User: My target is ZapA, a cell division protein from the FCB group of bacteria. Where does this antibody Fv sit on it?

Target: MTGSAQQADVEIFGKTYTLVSDRSSDYAREVAEEVTQRMERIAAEKNLADTTKIAMMVAMEIADELMRTRQAGQDRLDATETAGERLKTTIREADG

Starting Fv: VH: QITLKESGPTLVKPTQTLTLTCTFSGFSLSTSGISASWIRQPPGKALEWLASITHHDTKFNNPSLKSRLTVTKDTSKNQVVLTMTNMDPVDTATYYCARVLIYDDGELIFDIWGQGTLVTVSS VL: DIQMTQSPSSLSTSVGDRVTITCRASQDIDDDLAWYQQKPGKAPKLLIYAADNLQSGVASRFSGSGSGTDFTFTISSLQPEDVATYFCQQHLYLVRTFGQGTKLEIK

Here is the predicted structure of the unmutated complex.
């Protein structure tokens, strides 16, 4: 826990929440705006007026994006490791 | 005290475009958590939702009337405007605007309605 | 579209009687159902939302129940000022749909 937790009032899809975090209030507002824009879009796309269901769908969308981002990073790591193993093999054969 | 008032023509000829304005009094449309809807009620018939607009200007129209409807918002005038093209006698109805408020468990409810305005479409 | 079917279409009963009106949705709408009262020439007035939540300022003789597809609206003891048309409305979807209404009269 940091020694300076901060409170920020943010608005998400028309409701105000008080958040406590170690991030700035400007950052908290930016994240809240991103969530709100996704909620408005999903409400319209899925024809939903229940904000609990809308929020769950936004959470799924963000989680999917996160998992895809993690997989892309792992794929780059695996490709680098494969290239490294091929280089090691080439060096051993040339020495030998 | 919060009120909504519909204004516009009460008589429209077939094929003309209807423009209705909803004016909010006692509360600001720029306040977060407020969005607006238009609903109509033909004489003796069930209510029919027409269109909604959100705080960030996301718009949603009844699919059966989609190409005929435009909804816009002017927060500086505290107004929401409905435009409906190609009017026909079957569109004769009382037109209401309503405030959509988010409730405790996230329900989006029409909590306050305007008094309504009767629009007659007749040659 | 979610079709909302009310029963009965009209009813006439005496002051003090218990009134029951039902609303059936064509598919599961969880508890996302509102009840409105509309008097002649007036805008609808919200009475109940989320099936059983009483709107602020509404008399305690009004109540609602149900979930899924079958919902009930009750007036525990009918008063003269309750003469109106009552209708349900699903609020699960943005494309809101309304019941056709139940006209309530006093004998």
């Amino acid at each position: 826990m940091t020694g300076s937790a901060q409170q920020a009032d943010v608005e998400i899809f028309g409701k105000t929440y008080t958040l406590v975090s170690d991030r700035s209030s400007d950052y908290a507002r930016e994240v809240a705006e991103e969530v709100t824009q996704r909620m408005e879009r999903i409400a319209a796309e899925k024809n939903l007026a229940d904000t609990t269901k809308i929020a769950m769908m936004v959470a799924m969308e963000i989680a999917d994006e996160l998992m895809r981002t993690r997989q892309a990073g792992q794929d780059r790591l695996d490709a680098t490791e494969t290239a490294g193993e091929r280089l090691k093999t080439t060096i051993r054969e040339a020495d030998g | 005290q919060i009120t909504l008032k519909e204004s516009g023509p009460t008589l429209v000829k077939p094929t003309q475009t209807l423009t209705l304005t909803c004016t909010f009094s006692g509360f600001s449309l720029s306040t977060s958590g407020i969005s607006a809807s238009w609903i109509r009620q033909p004489p003796g018939k069930a209510l029919e939702w027409l269109a909604s607009i959100t705080h960030h200007d996301t718009k949603f129209n009844n699919p059966s009337l989609k190409s005929r409807l435009t909804v816009t918002k002017d927060t500086s005038k505290n107004q929401v405007v409905l435009t409906m093209t190609n009017m026909d006698p079957v569109d004769t109805a009382t037109y209401y605007c309503a405030r959509v408020l988010i409730y405790d468990d996230g329900e989006l409810i029409f909590d306050i309605w305007g008094q309504g305005t009767l629009v007659t479409v007749s040659s | 579209d979610i079709q909302m079917t009310q029963s009965p279409s009209s009813l006439s009963t005496s002051v003090g009687d218990r009134v029951t009106i039902t609303c059936r949705a064509s598919q599961d709408i969880d508890d996302d159902l509102a009840w409105y009262q509309q008097k002649p020439g007036k805008a609808p007035k919200l009475l109940i939302y989320a099936a059983d939540n009483l709107q602020s300022g509404v008399a305690s003789r009004f109540s609602g129940s149900g979930s899924g597809t079958d919902f009930t609206f009750t007036i525990s003891s009918l008063q003269p000022e309750d003469v109106a048309t009552y209708f349900c409305q699903q609020h699960l979807y943005l494309v809101r749909t309304f019941g056709q209404g139940t006209k309530l009269e006093i004998k």

Reply: The site spans strand residues Glu11 and Lys15, a helix bearing Glu33 and Glu40, and the Asn47 to Asp50 loop leading into Thr51 and Lys53. Every structure and binding effect here is predicted rather than measured.

Target residues have no prefix, while H: and L: mark the antibody's heavy and light chains, each numbered sequentially. CDR-H1 meets Glu11, CDR-H2 faces the acidic helix, CDR-H3 reaches Lys15 and Thr51, and CDR-L3 follows the loop. Each mutant is compared with the parent, the best design so far.

User: What does H:D104G do?

Reply: By the model, this mutant is about as likely to bind as the parent, which stays. In CDR-H3, H:Asp104 makes a backbone hydrogen bond to Lys15, whereas glycine holds no lasting contact. H:Ser32 also loses its bond to Glu11, but a new backbone bond from H:Asp105 to Thr52 may compensate.

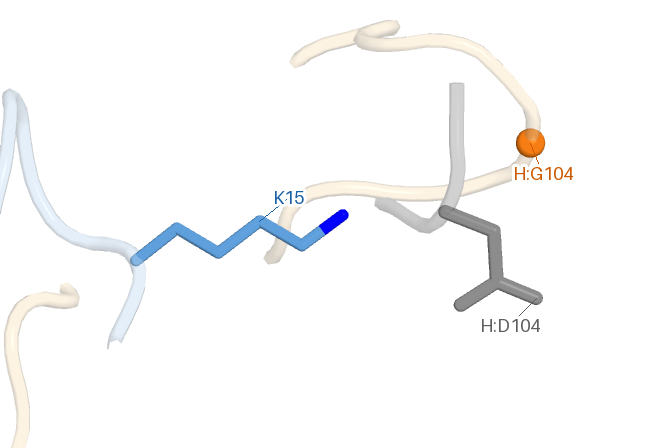
H:D104G is shown beside Lys15, with the old side chain gray, the new residue orange and the target blue. The close-ups each come from a single predicted structure, whose polar contacts are dashed; the text goes by what most predictions agree on, which may be fewer bonds.

User: And H:D105Q with L:R96F?

Reply: The model makes this pair less likely to bind. H:Asp105 only grazes Thr51 and Thr52, as L:Arg96 of CDR-L3 does Ala49. The mutant cannot be placed reliably, and those faint contacts do not explain why.

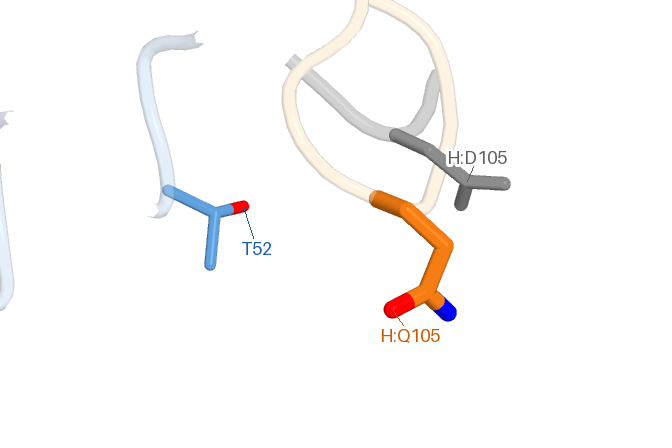
H:D105Q is shown near Thr52.

User: What about H:S32W plus H:G106A?

Reply: Binding is predicted to be less likely. In the parent, H:Ser32 hydrogen-bonds to Glu11, and H:Gly106 pairs backbones with Thr51. The mutant has no dependable pose. Either larger side chain might crowd a close polar contact, but their effects cannot be separated.

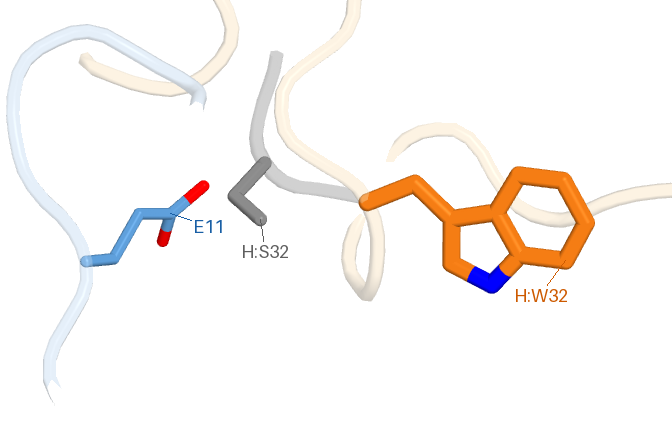
H:S32W appears beside Glu11.

User: How do H:F60T, H:E107T and L:L92S fare together?

Reply: This mutant is far less likely to bind, by the model. Beforehand, H:Phe60 brushes Ala44, H:Glu107 brushes Ala49, and L:Leu92 shares a backbone hydrogen bond with Ala49. No trustworthy pose emerges afterward, so blaming the loss of two hydrophobic side chains is only a guess.

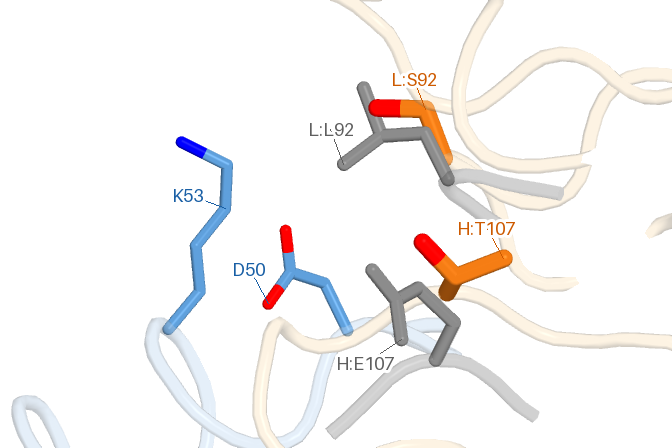
L:L92S and H:E107T are laid onto the parent's pose near Asp50 and Lys53.

User: What happens with H:D104Y?

Reply: Tyrosine lowers the modelled likelihood of binding. The placement becomes uncertain, leaving the fate of the backbone bond to Lys15 unknown. Since glycine is tolerated here, tyrosine's bulk seems a likelier cause than the missing charge.

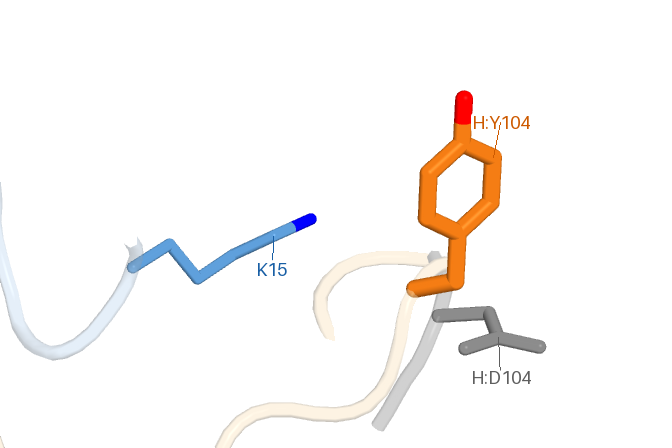
H:D104Y is drawn with Lys15.

User: And L:R96M?

Reply: It is less likely to bind, according to the model, and has no reliable pose. The arginine's glancing contact with Ala49 hardly accounts for that. Its charged, hydrogen-bonding tip may instead support the antibody's own loops.

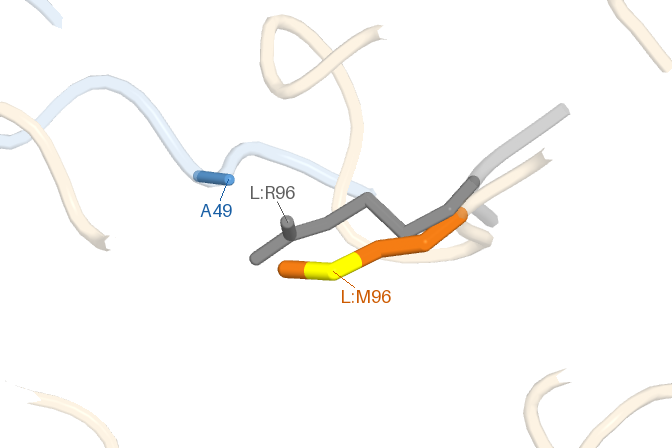
L:R96M is shown near Ala49.

User: What does H:H56R change?

Reply: The mutant is far more likely to bind, by the model, and becomes the parent. In CDR-H2, H:His56 hydrogen-bonds to Glu33 and Glu40. Arginine forms salt bridges with both and still rests against Thr36. Its long, positive side chain seems well suited to two carboxylates about two helical turns apart.

Elsewhere, H:His55 gains a hydrogen bond to Glu11. H:Thr54 loses its bond to Glu40, and packing lapses between H:Ser32 and Glu11 and between H:Ile102 and Thr51.

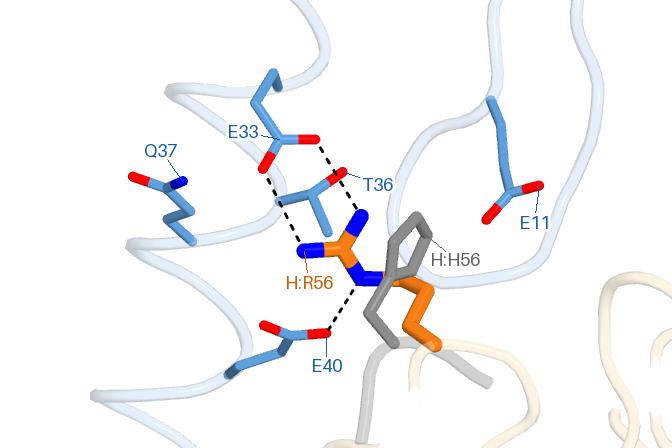
H:H56R is shown with Glu33, Thr36 and Glu40, the earlier binder laid onto the new pose.

User: How about L:D32N?

Reply: The predicted chance of binding is essentially unchanged, so the parent stays. In CDR-L1, L:Asp32 sits close to the similarly negative Asp50. Asparagine removes that pairing and only skims Asp50, suggesting that the repulsion costs little.

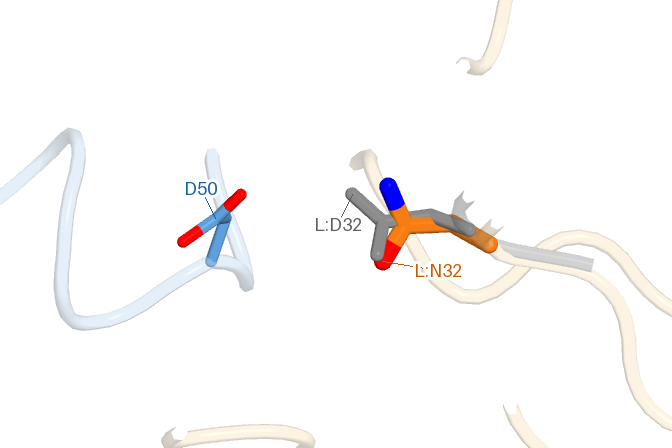
L:D32N appears beside Asp50.

User: And L:D32K with L:Q55E?

Reply: Together they make binding more likely in the model, and both carry forward. Lysine puts a positive charge in place of the negative one near Asp50, though it makes little contact. Position L:55, in CDR-L2, has no stable target contact before or after. Longer-range attraction to Asp50 is plausible, but neither substitution can be credited alone.

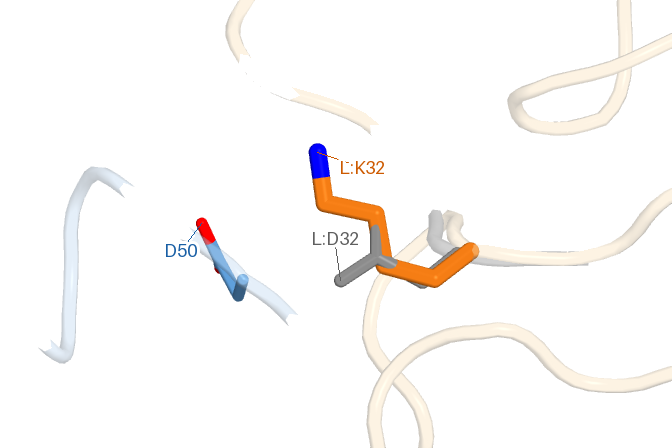
L:D32K is drawn with Asp50.

User: What comes of H:F60W, H:I102L and L:V95L?

Reply: The model finds this mutant more likely to bind, making it the new parent. H:Phe60 packs against Ala44, whereas tryptophan only brushes Glu40 and Ala44. H:Leu102 lies against Gly14 and Lys15, as isoleucine does. L:Leu95 keeps valine's backbone bond to Asn47 but loses its packing, and H:Asp104 gains a backbone bond to Lys15. A subtly better fit is possible, but the contacts single out no substitution.

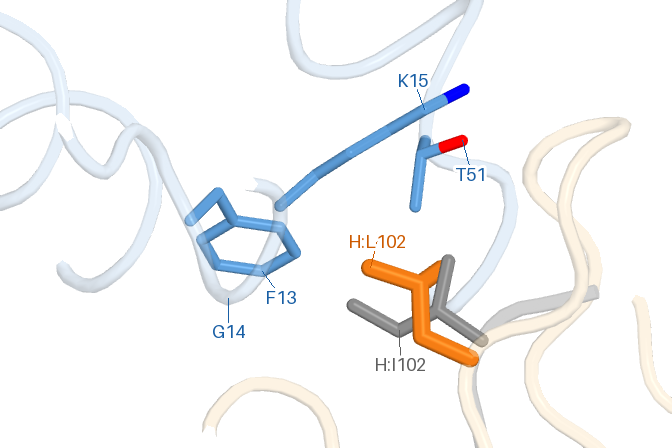
H:I102L is shown among Phe13, Gly14, Lys15 and Thr51.

User: What about H:R56H with L:L92D?

Reply: Binding becomes far less likely, by the model. Histidine trades both helix salt bridges for hydrogen bonds. L:Asp92 gains a salt bridge to Lys53, but puts negative charge beside Asp50 and loses leucine's packing and backbone bond there. Heavy-chain hydrogen bonds to Gly14 and Glu11 also disappear, while others form at Glu40. The earlier H:H56R result implicates the loss of arginine, though the aspartate may contribute.

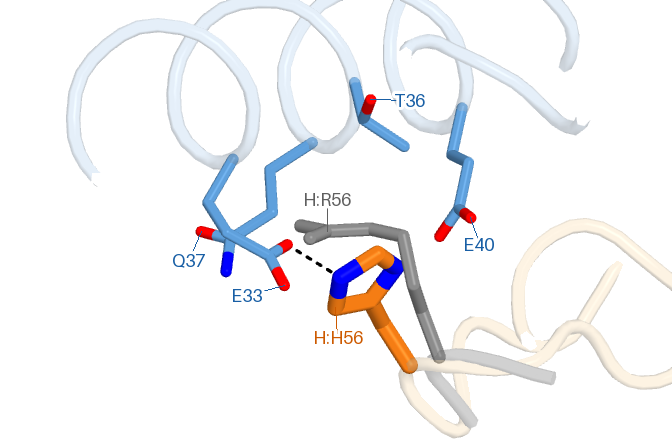
H:R56H is shown with Glu33, Thr36 and Glu40, the parent laid onto the mutant's pose.

User: How does H:H55E plus H:L102N do?

Reply: The predicted likelihood of binding falls sharply. H:His55 hydrogen-bonds to Glu11, whereas glutamate confronts it with a like charge. Asparagine gives up H:Leu102's packing against Gly14 and Lys15, and CDR-H3 loses further contacts with Lys15 and Thr51. Repulsion and lost packing may both matter.

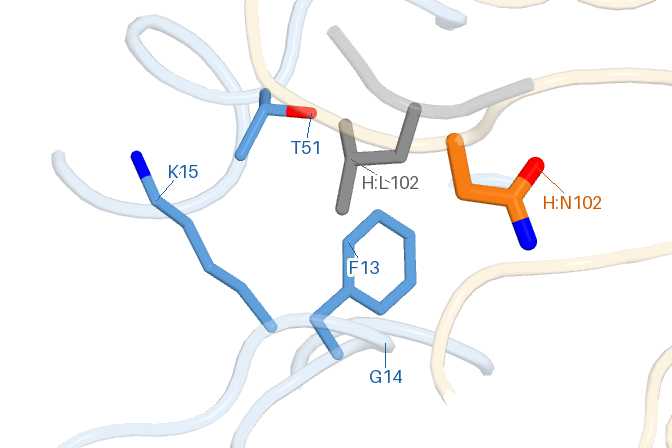
H:L102N appears with Phe13, Gly14, Lys15 and Thr51.

User: And H:W60I with L:R96Y?

Reply: By the model, this pair is far less likely to bind. Isoleucine loses tryptophan's light touch on the helix, while tyrosine packs against Ala49, which arginine only grazes. L:Leu94 gains packing too, but H:Ser32 exchanges its hydrogen bond to Gly14 for packing, and H:Thr58 and H:Leu108 stop packing against Glu40 and Thr51, respectively. The result fits a need for L:Arg96 without isolating it.

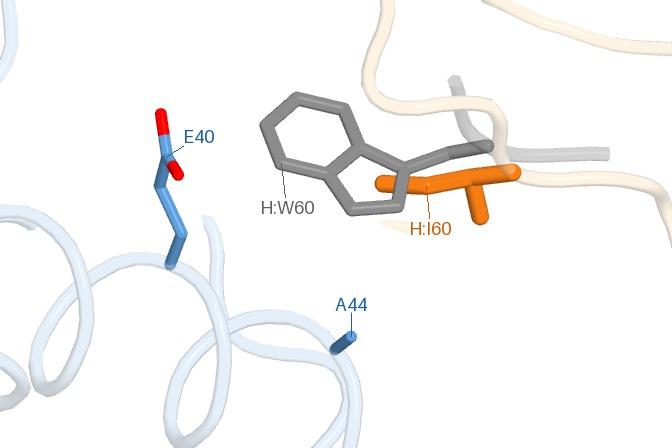
H:W60I is shown near Glu40 and Ala44.

User: What do H:T58V and L:L92N do?

Reply: They leave the antibody less likely to bind in the model. Valine preserves H:Thr58's packing against Glu40 but lacks the hydroxyl to hydrogen-bond with it. L:Asn92 keeps the backbone bond to Ala49, losing the one to Desp50's backbone along with leucine's packing against Asp50 and Lys53. H:Ser32's bond to Gly14 also goes. Either substitution could be responsible.

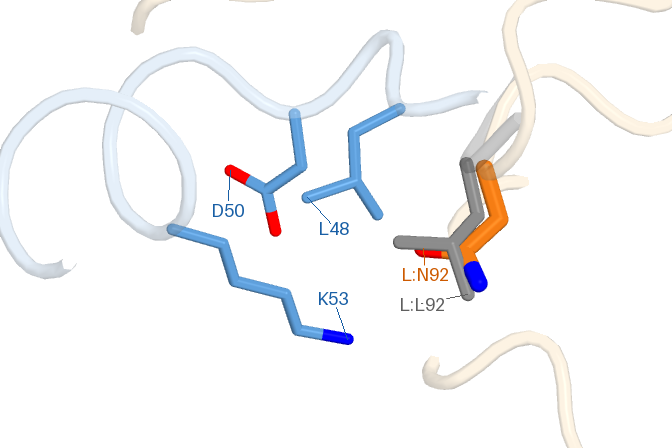
L:L92N is drawn with Leu48, Asp50 and Lys53.

User: What about H:T58D with L:D30A?

Reply: The model rates this mutant far less likely to bind. Aspartate replaces H:Thr58's hydrogen bond with a negative charge beside Glu40, and H:Arg56 slips off Thr36. Alanine removes L:Asp30's like-charge pairing with Asp50, but also its salt bridge to Lys53. New repulsion and lost attraction may add up.

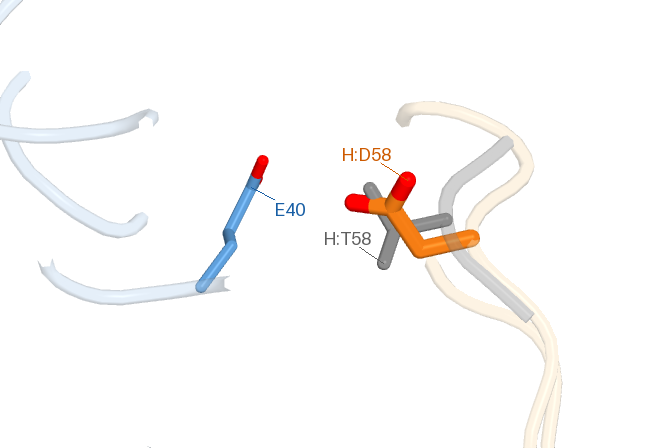
H:T58D appears beside Glu40.

User: Which design ranks highest overall?

Reply: The one carrying H:H56R, H:F60W, H:I102L, L:D32K, L:Q55E and L:V95L. By the model, it is far more likely to bind than the start, and its interface is confidently predicted.

Its sequence: VH: QITLKESGPTLVKPTQTLTLTCTFSGFSLSTSGISASWIRQPPGKALEWLASITHRDTKWNNPSLKSRLTVTKDTSKNQVVLTMTNMDPVDTATYYCARVLLYDDGELIFDIWGQGTLVTVSS VL: DIQMTQSPSSLSTSVGDRVTITCRASQDIDDKLAWYQQKPGKAPKLLIYAADNLESGVASRFSGSGSGTDFTFTISSLQPEDVATYFCQQHLYLLRTFGQGTKLEIK

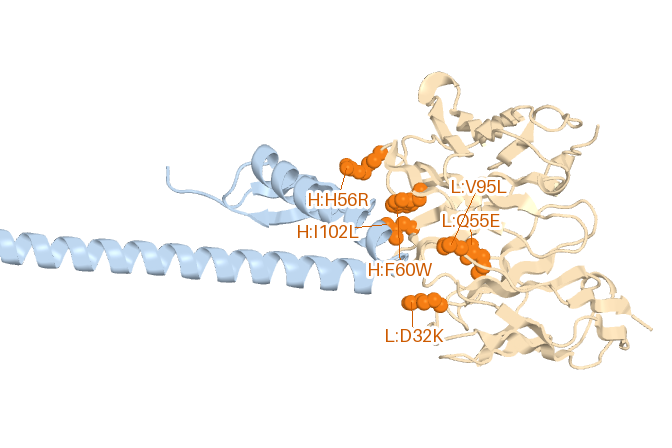
The whole complex shows ZapA in pale blue and the antibody in pale orange, with side chains that differ from the start as orange spheres.

User: What does this target want from a binder?

Reply: The predictions most clearly favor arginine at H:56, bridging Glu33 and Glu40. Combined substitutions also suggest hydrogen-bond donors facing the target's acids, with H:His55 at Glu11 and H:Thr58 at Glu40. They point to leucines for packing, at H:102 against Gly14 and Lys15 and at L:92 against Asp50 and Lys53.

The favored design sets L:Lys32 near Asp50 and L:Asp30 against Lys53. Backbone hydrogen bonds tie CDR-L3 to the Asn47 loop, CDR-H1 to Gly14 and H:Gly106 to Thr51, so loop shape probably matters too.

The predictions argue against tyrosine at H:104 and against replacing L:Arg96, despite its scant contact. More tentatively, they disfavor added bulk at H:32 or H:106, and new acidic side chains facing Glu11, Glu40 or Asp50.